Mutating a minibinder against a YbaB/EbfC family protein

The target is a YbaB/EbfC family DNA-binding protein from Actinomycetaceae.

Target sequence: MSLPSVTLDRIESLLRPNDGAVRREGDVLRRSYSDVIVEVRCREKVLSVSAVSPTVLTDRQDLGAALELAAGPDAGRMLAATSVERTETGGRMRAVFDTVITAGATDTQLLRLLRRSLDICASTVTEQDQRIAELAKERQEAAPEGRTAGGEQA

Starting binder: MVRLRRVIVELVELDDDDYVFYVRLPNGRSFYILPDPDIEAAVDAFDEEDKEVVRRYFYRLYRRFFRR

This is the structural model for those sequences.
Amino acid sequence: MSLPSVTLDRIESLLRPNDGAVRREGDVLRRSYSDVIVEVRCREKVLSVSAVSPTVLTDRQDLGAALELAAGPDAGRMLAATSVERTETGGRMRAVFDTVITAGATDTQLLRLLRRSLDICASTVTEQDQRIAELAKERQEAAPEGRTAGGEQA
Amino acid sequence: MVRLRRVIVELVELDDDDYVFYVRLPNGRSFYILPDPDIEAAVDAFDEEDKEVVRRYFYRLYRRFFRR
């Protein structure tokens, strides 16, 4: 027996009665978690839940920390896949939870999946941003020095 | 593309008693699959080069945990 197809219209109908913050913009559903926006896209074969940090990382050391977090040993412990999304001036932490939908899903399966994956993506981005900020503080504390005031460089 | 590992297929608990399959391909892409008796429909989502491997491991895990 085939299960009902997964479509963005169907997902919107399931989420809207339980979450008035869900907004539809074309082929994307968006939901805010504090200052993190999580997006839901329904492609032909894959339901993609993703979040991108509101923080644009422009400092080279912060970008390096973000890349190491996304590639490091702790990345394999997280349910969402993390990466650094390039921007014109730097990058942002990104989290993705992709689910195969070619077999369809029941309403119960979809609602459970959506609730959990939305939360996972939002919390992952938030936690990674916090970790980057902590690492930045540690770098500043580890290298306090009496730099030359007035911009002299040598 | 660098191949880091073979195909990985695992059972993952999303919430109390709410399980999904996790698939990681040699190219590093990963996907979740809902438990579903129509395994061929789920396998259809993958590129031809990966279908046979995903099918084989998914059948083995599905039988072990959801069928006798």
């Amino acid at each position: 027996m085939s299960l009902p197809s997964v479509t963005l219209d169907r997902i919107e109908s399931l989420l809207r009665p339980n979450d008035g913050a869900v907004r539809r913009e074309g082929d994307v559903l968006r939901r805010s978690y504090s200052d993190v926006i999580v997006e839901v896209r329904c492609r032909e074969k894959v339901l993609s839940v993703s979040a991108v940090s509101p923080t644009v990382l422009t400092d080279r050391q912060d970008l390096g920390a973000a890349l190491e977090l996304a590639a490091g040993p702790d990345a394999g412990r997280m349910l969402a896949a993390t990466s650094v999304e390039r921007t014109e001036t730097g990058g942002r932490m990104r989290a993705v939870f992709d689910t195969v939908i070619t077999a369809g899903a029941t309403d119960t399966q979809l609602l459970r999946l959506l609730r959990r994956s939305l939360d996972i993506c939002a919390s992952t981005v938030t936690e990674q941003d916090q970790r980057i900020a902590e690492l930045a503080k540690e770098r500043q504390e580890a290298a306090p020095e009496g730099r030359t005031a007035g911009g002299e460089q040598a | 593309m660098v191949r880091l590992r073979r195909v990985i297929v695992e059972l993952v608990e999303l919430d109390d008693d709410d399980y999904v399959f996790y698939v990681r391909l040699p190219n590093g892409r990963s996907f979740y699959i809902l438990p579903d008796p129509d395994i061929e429909a789920a396998v259809d989502a993958f590129d031809e080069e990966d279908k046979e491997v995903v099918r084989r491991y998914f059948y083995r895990l599905y039988r072990r945990f959801f069928r006798r």

All structures here are computed, and every verdict on binding comes from a predicted score for the interface, with nothing measured.

The first variant puts proline in place of the binder's Asp38, a loop residue that only grazes target Ala103. It is inferior to the starting design by the score. Proline grazes the same alanine, while binder Asp36 loses its packing there, perhaps because the rigid ring reshapes the loop.

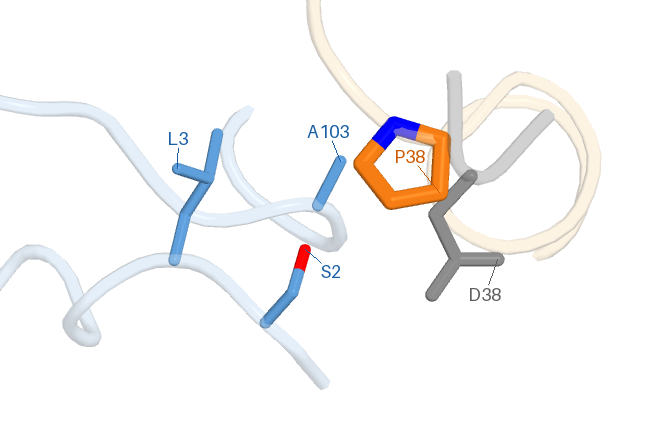
Proline in place of Asp38 near target Leu3 and Ala103, with the old side chain gray, the new one orange and target residues blue. In every panel, a dashed line is a polar contact in that particular model; the discussion ignores those that don't recur across predictions.

Next comes arginine in place of Tyr22, which sits on the binder's second strand without a steady target contact. The mutation is predicted to strengthen binding, and this variant becomes the parent. Arg22 hydrogen-bonds to the backbone of target Gly76 and Met78, probably because its long side chain can bring donors to carbonyls that tyrosine misses.

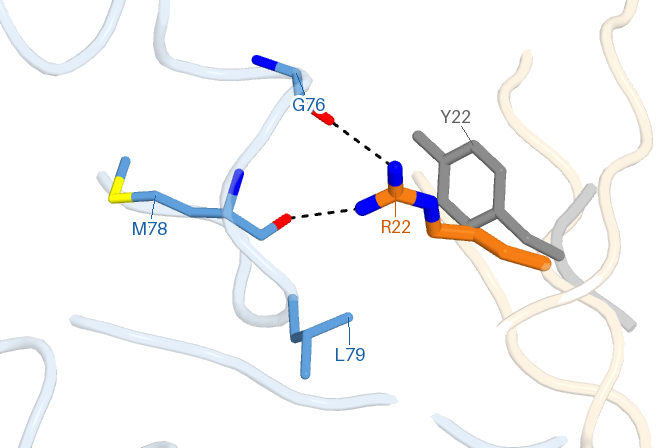
Arginine in place of Tyr22, with target Gly76, Met78 and Leu79.

Tyrosine goes in place of Phe31, a third-strand residue resting against target Val46 and Asp98. The score is essentially unchanged, so the parent stays. The ring keeps both contacts, and the added hydroxyl finds no evident partner.

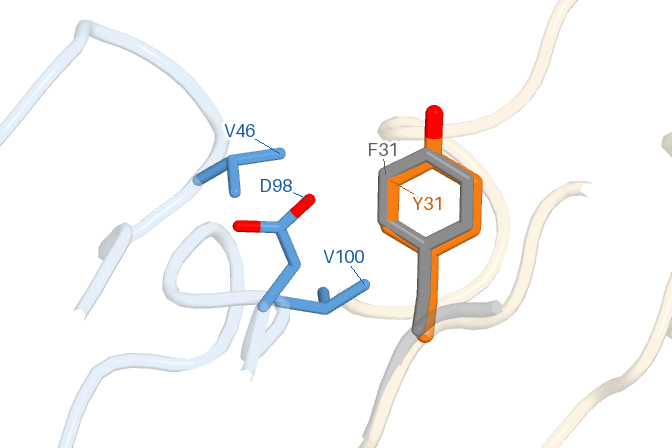
Tyrosine in place of Phe31, with target Val46, Asp98 and Val100.

Glycine in place of Asp15 removes a first-strand side chain with no lasting target contact. Predicted binding holds level, and the mutation is not kept. Binder Asp18 gains a salt bridge to target Arg116 while binder Leu14 loses its backbone hydrogen bond to it, changes that may offset each other.

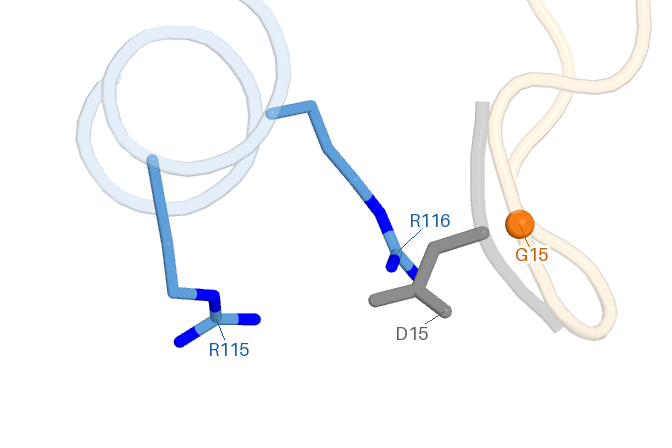
Glycine in place of Asp15, with target Arg115 and Arg116.

Glutamate is tried in place of Ile33, which lies against target Val100 from the third strand. This variant is far inferior by the score. No reliable bound arrangement emerges; a likely cause is the cost of putting a charge into a hydrophobic contact.

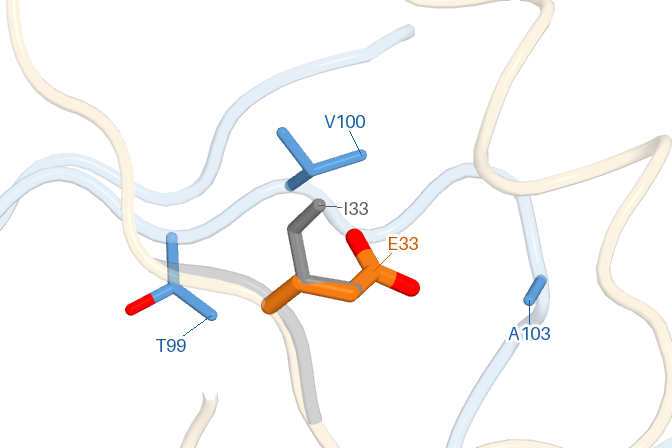
Glutamate in place of Ile33, with target Thr99, Val100 and Ala103.

Aspartate goes in place of Leu14, a first-strand residue that packs against target Phe97 and hydrogen-bonds through its backbone to target Arg116. Predicted binding weakens sharply. Both interactions vanish, and Asp14 merely brushes the arginine. Despite that nearby positive charge, the site appears to need a nonpolar side chain.

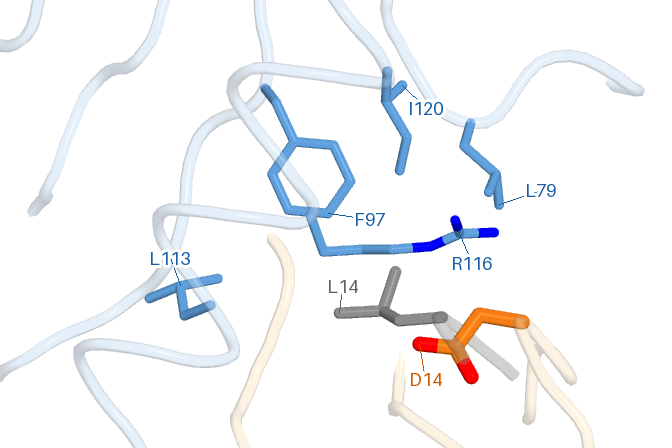
Aspartate in place of Leu14, with target Phe97, Leu113 and Arg116.

One variant combines alanine in place of Ile33, the partner of target Val100, with valine in place of Ala41, a helix residue that touches target Ala103 and makes a backbone hydrogen bond to target Thr102. By the score it falls far below the parent. Val41 keeps its contacts, but Ala33 hardly reaches Val100, and binder Leu14 leaves target Phe97. Lost hydrophobic packing is plausible, though neither mutation is isolated.

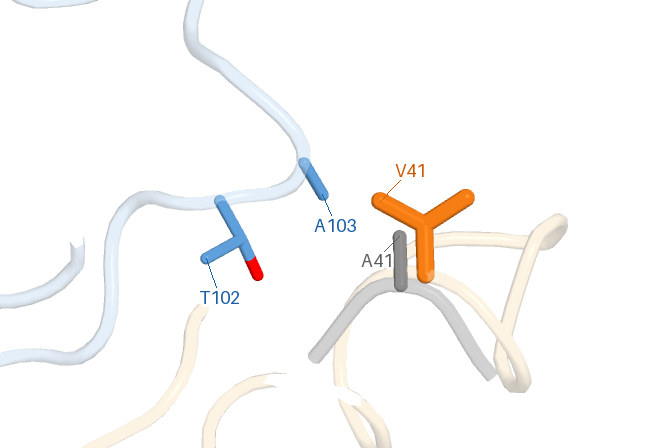
Valine in place of Ala41, with target Thr102 and Ala103.

Tyrosine takes the place of Asp18, a second-strand residue lying against target Arg112. The score shows no real difference, and the parent stands. Tyr18 keeps that contact and adds a hydrogen bond to the backbone of target Gln109, so an extra bond need not improve a prediction.

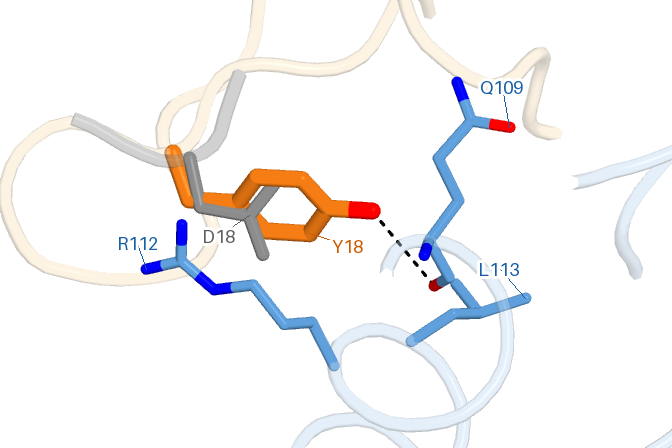
Tyrosine in place of Asp18, with target Gln109, Arg112 and Leu113.

Methionine in place of Leu34, a loop residue packed against target Leu113, comes with leucine in place of Ala42, a helix residue skimming target Val100, Thr102 and Ala103. The pair is predicted to weaken binding greatly. Met34 keeps Leu113 and adds target Gln109, but Leu42 has no stable contact, and binder Phe31 loses both its partners. Bulk at position 42 may displace the binder, although methionine could share the blame.

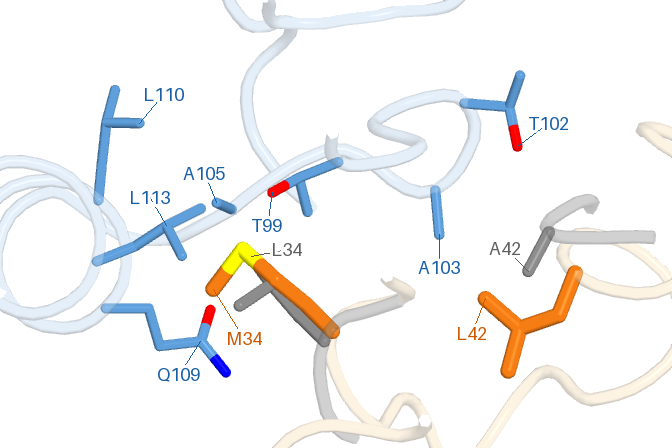
Methionine in place of Leu34 and leucine in place of Ala42, with target Thr102, Ala103, Gln109 and Leu113.

Methionine in place of Leu14, the partner of target Phe97 and Arg116, is paired with glutamate in place of Arg24, which just reaches target Gly76 from the second strand. The variant is inferior by the score. Met14 preserves leucine's interactions and Glu24 loses only a marginal one, so the contacts leave the decline unexplained.

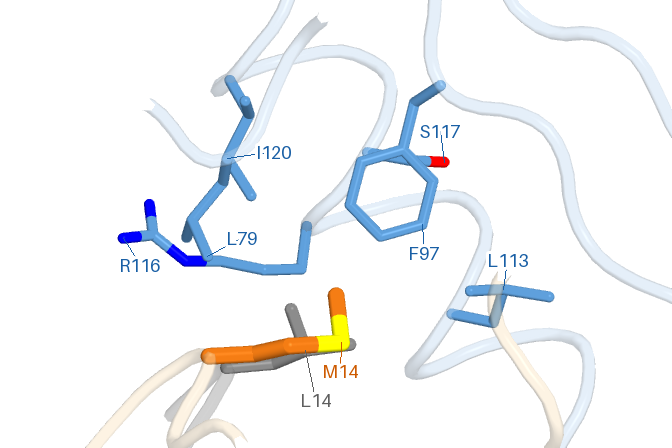
Methionine in place of Leu14, with target Phe97, Leu113 and Arg116.

Serine goes in place of Met1, which has no steady contact, and glutamine in place of Tyr32. This third-strand tyrosine hydrogen-bonds to the backbone of target Leu79, packs against target Phe97, Asp98 and Thr99, and pairs backbone to backbone with Asp98 and Val100. The prediction is for weaker binding. Gln32 keeps the pairing and adds a bond to the Asp98 backbone, but loses the Leu79 bond, which may be the cost. Ser1 barely meets the target.

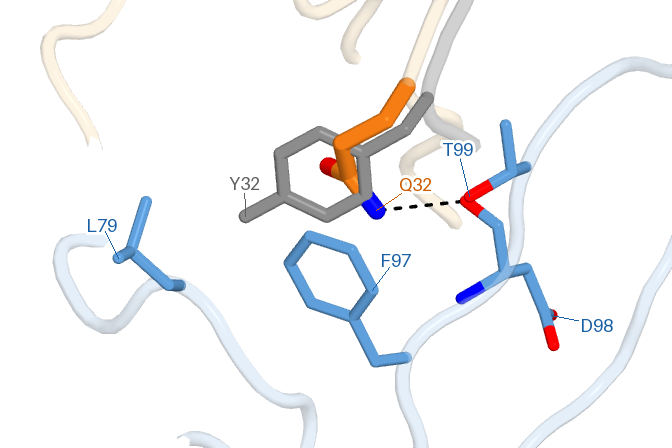
Glutamine in place of Tyr32, with target Leu79, Phe97, Asp98 and Thr99.

Alanine in place of the same Tyr32 accompanies isoleucine in place of Arg29, which forms a salt bridge with target Asp98. The result is greatly inferior by the score. The strand pairing survives, but the salt bridge and the bond to target Leu79 both disappear, and either loss could matter.

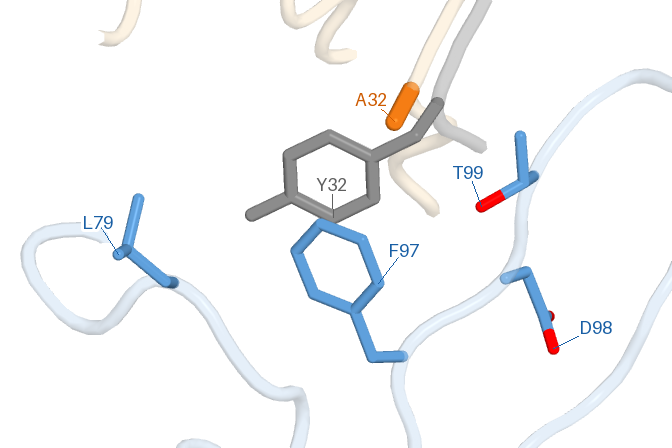
Alanine in place of Tyr32, with target Leu79, Phe97, Asp98 and Thr99.

Leucine in place of Tyr32 is tested with tryptophan in place of Ala42, the small residue near target Thr102. Together they are predicted to weaken binding severely. The complex cannot be modelled with confidence, so a missing tyrosine and crowding by tryptophan are only candidate explanations.

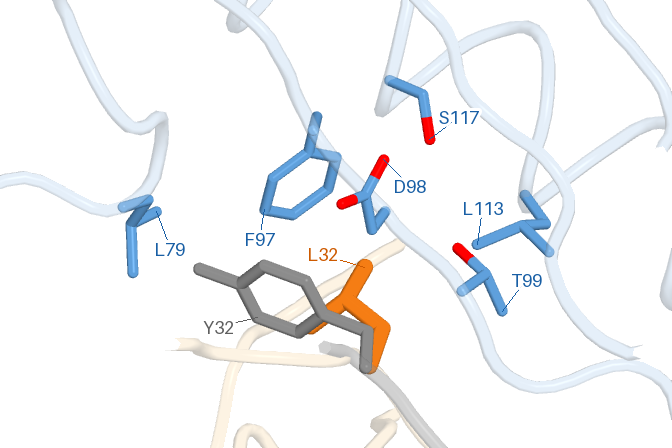
Leucine in place of Tyr32, with target Leu79, Phe97 and Thr99.

Methionine in place of Tyr32 joins histidine in place of Arg24, at the fringe of target Gly76. The score puts this variant far behind the parent. His24 still grazes the glycine, and Met32 keeps the strand pairing without the bond to target Leu79. Tyrosine's ring and hydroxyl seem hard to replace, although each substitution for it comes with a second mutation.

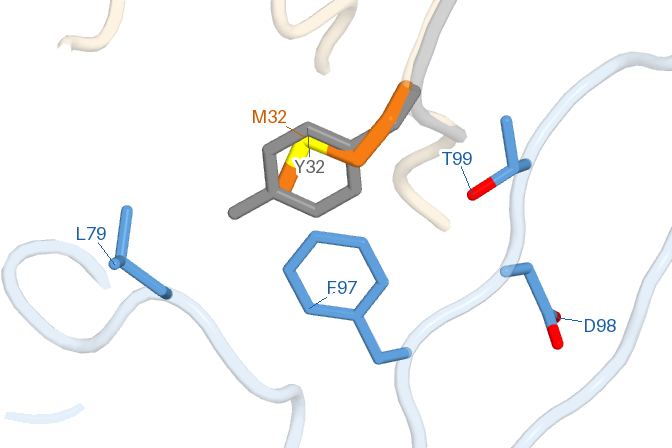
Methionine in place of Tyr32, with target Leu79, Phe97, Asp98 and Thr99.

Phenylalanine is introduced in place of Ala41, beside target Thr102 and Ala103. It proves inferior by the score. Phe41 retains both contacts and adds target Ser2, so lost interactions do not account for the result; the ring may simply fit poorly.

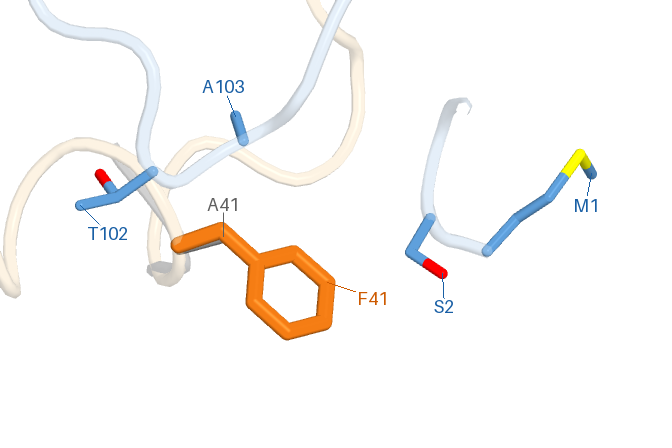
Phenylalanine in place of Ala41, with target Ser2, Thr102 and Ala103.

Tryptophan in place of Val2 and glutamine in place of Asp15 alter two residues without steady target contacts. Predicted binding is about the same, and neither mutation is retained. Trp2 stays off the target, while Gln15 leans on target Arg116 to no apparent benefit.

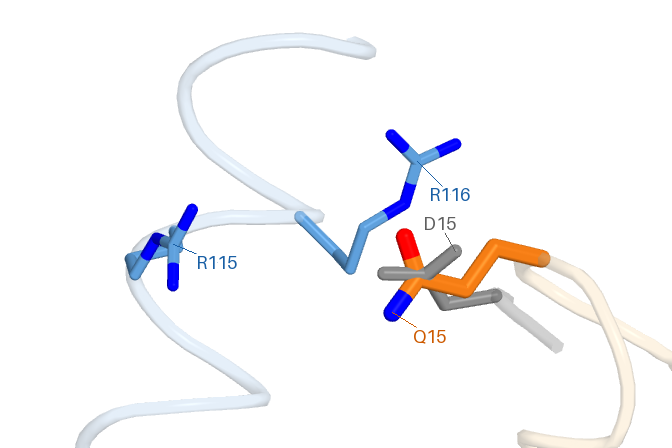
Glutamine in place of Asp15, with target Arg115 and Arg116.

Histidine goes in place of Phe31, next to target Val46 and Asp98, and tryptophan in place of Asp36, a loop residue against target Leu3 and Ala103. This combination is predicted to weaken binding. His31 trades Asp98 for target Val100, and Trp36 makes no lasting contact. Binder Leu14 also loses target Phe97, and binder Arg22 its bond to target Gly76, suggesting a wider shift that either mutation could cause.

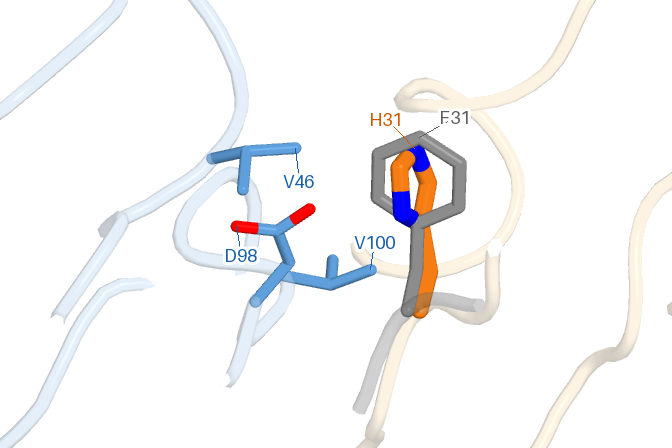
Histidine in place of Phe31, with target Val46, Asp98 and Val100.

Tyrosine in place of Phe31, against target Val46 and Asp98, returns alongside valine in place of Pro37, a loop residue with no steady contact. The variant is superior by the score, and both mutations are kept. Tyr31 holds the same partners, Val37 packs against target Leu3 and Ala103, and the backbone of binder Ala42 gains a hydrogen bond to target Thr102. Since tyrosine alone makes no difference, valine's new hydrophobic contact is the likelier source of the gain.

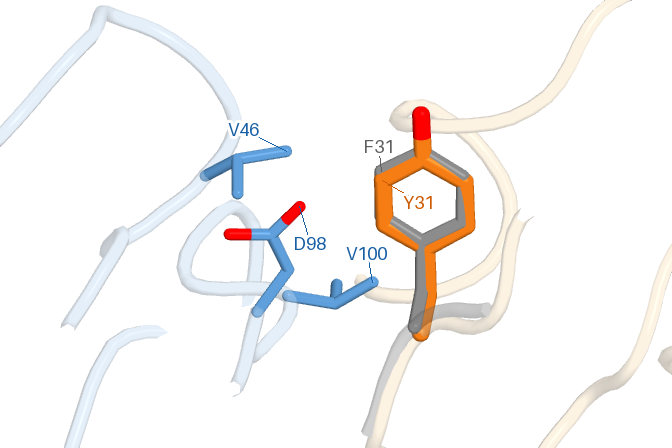
Tyrosine in place of Phe31, with target Val46, Asp98 and Val100.

This variant, carrying Arg22, Tyr31 and Val37, is the best overall. It is far superior to the starting design by the score, and its interface is predicted with confidence.

Final binder: MVRLRRVIVELVELDDDDYVFRVRLPNGRSYYILPDVDIEAAVDAFDEEDKEVVRRYFYRLYRRFFRR

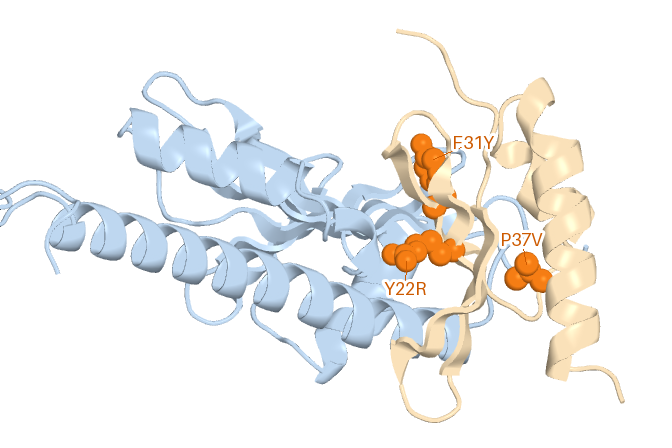
The final complex, with the target pale blue, the binder pale orange and side chains that differ from the start as orange spheres.

The predictions favor a binder whose third strand pairs with the target's backbone at Asp98 and Val100, with Tyr32 reaching the backbone of target Leu79. Around this they favor hydrophobic binder side chains: Leu14 on target Phe97, Ile33 on Val100, Leu34 on Leu113, Val37 on Leu3 and Ala103, and phenylalanine or tyrosine at position 31 on Val46. Binder Arg22 supplies hydrogen bonds to the backbone of target Gly76 and Met78.

Binder positions 41 and 42 seem best left small, with their backbones bonded to target Thr102, while positions 15 and 18 tolerate the changes tried. The predictions argue against acidic residues at 14 or 33, proline at 38 and, on evidence from paired mutations, replacing Tyr32.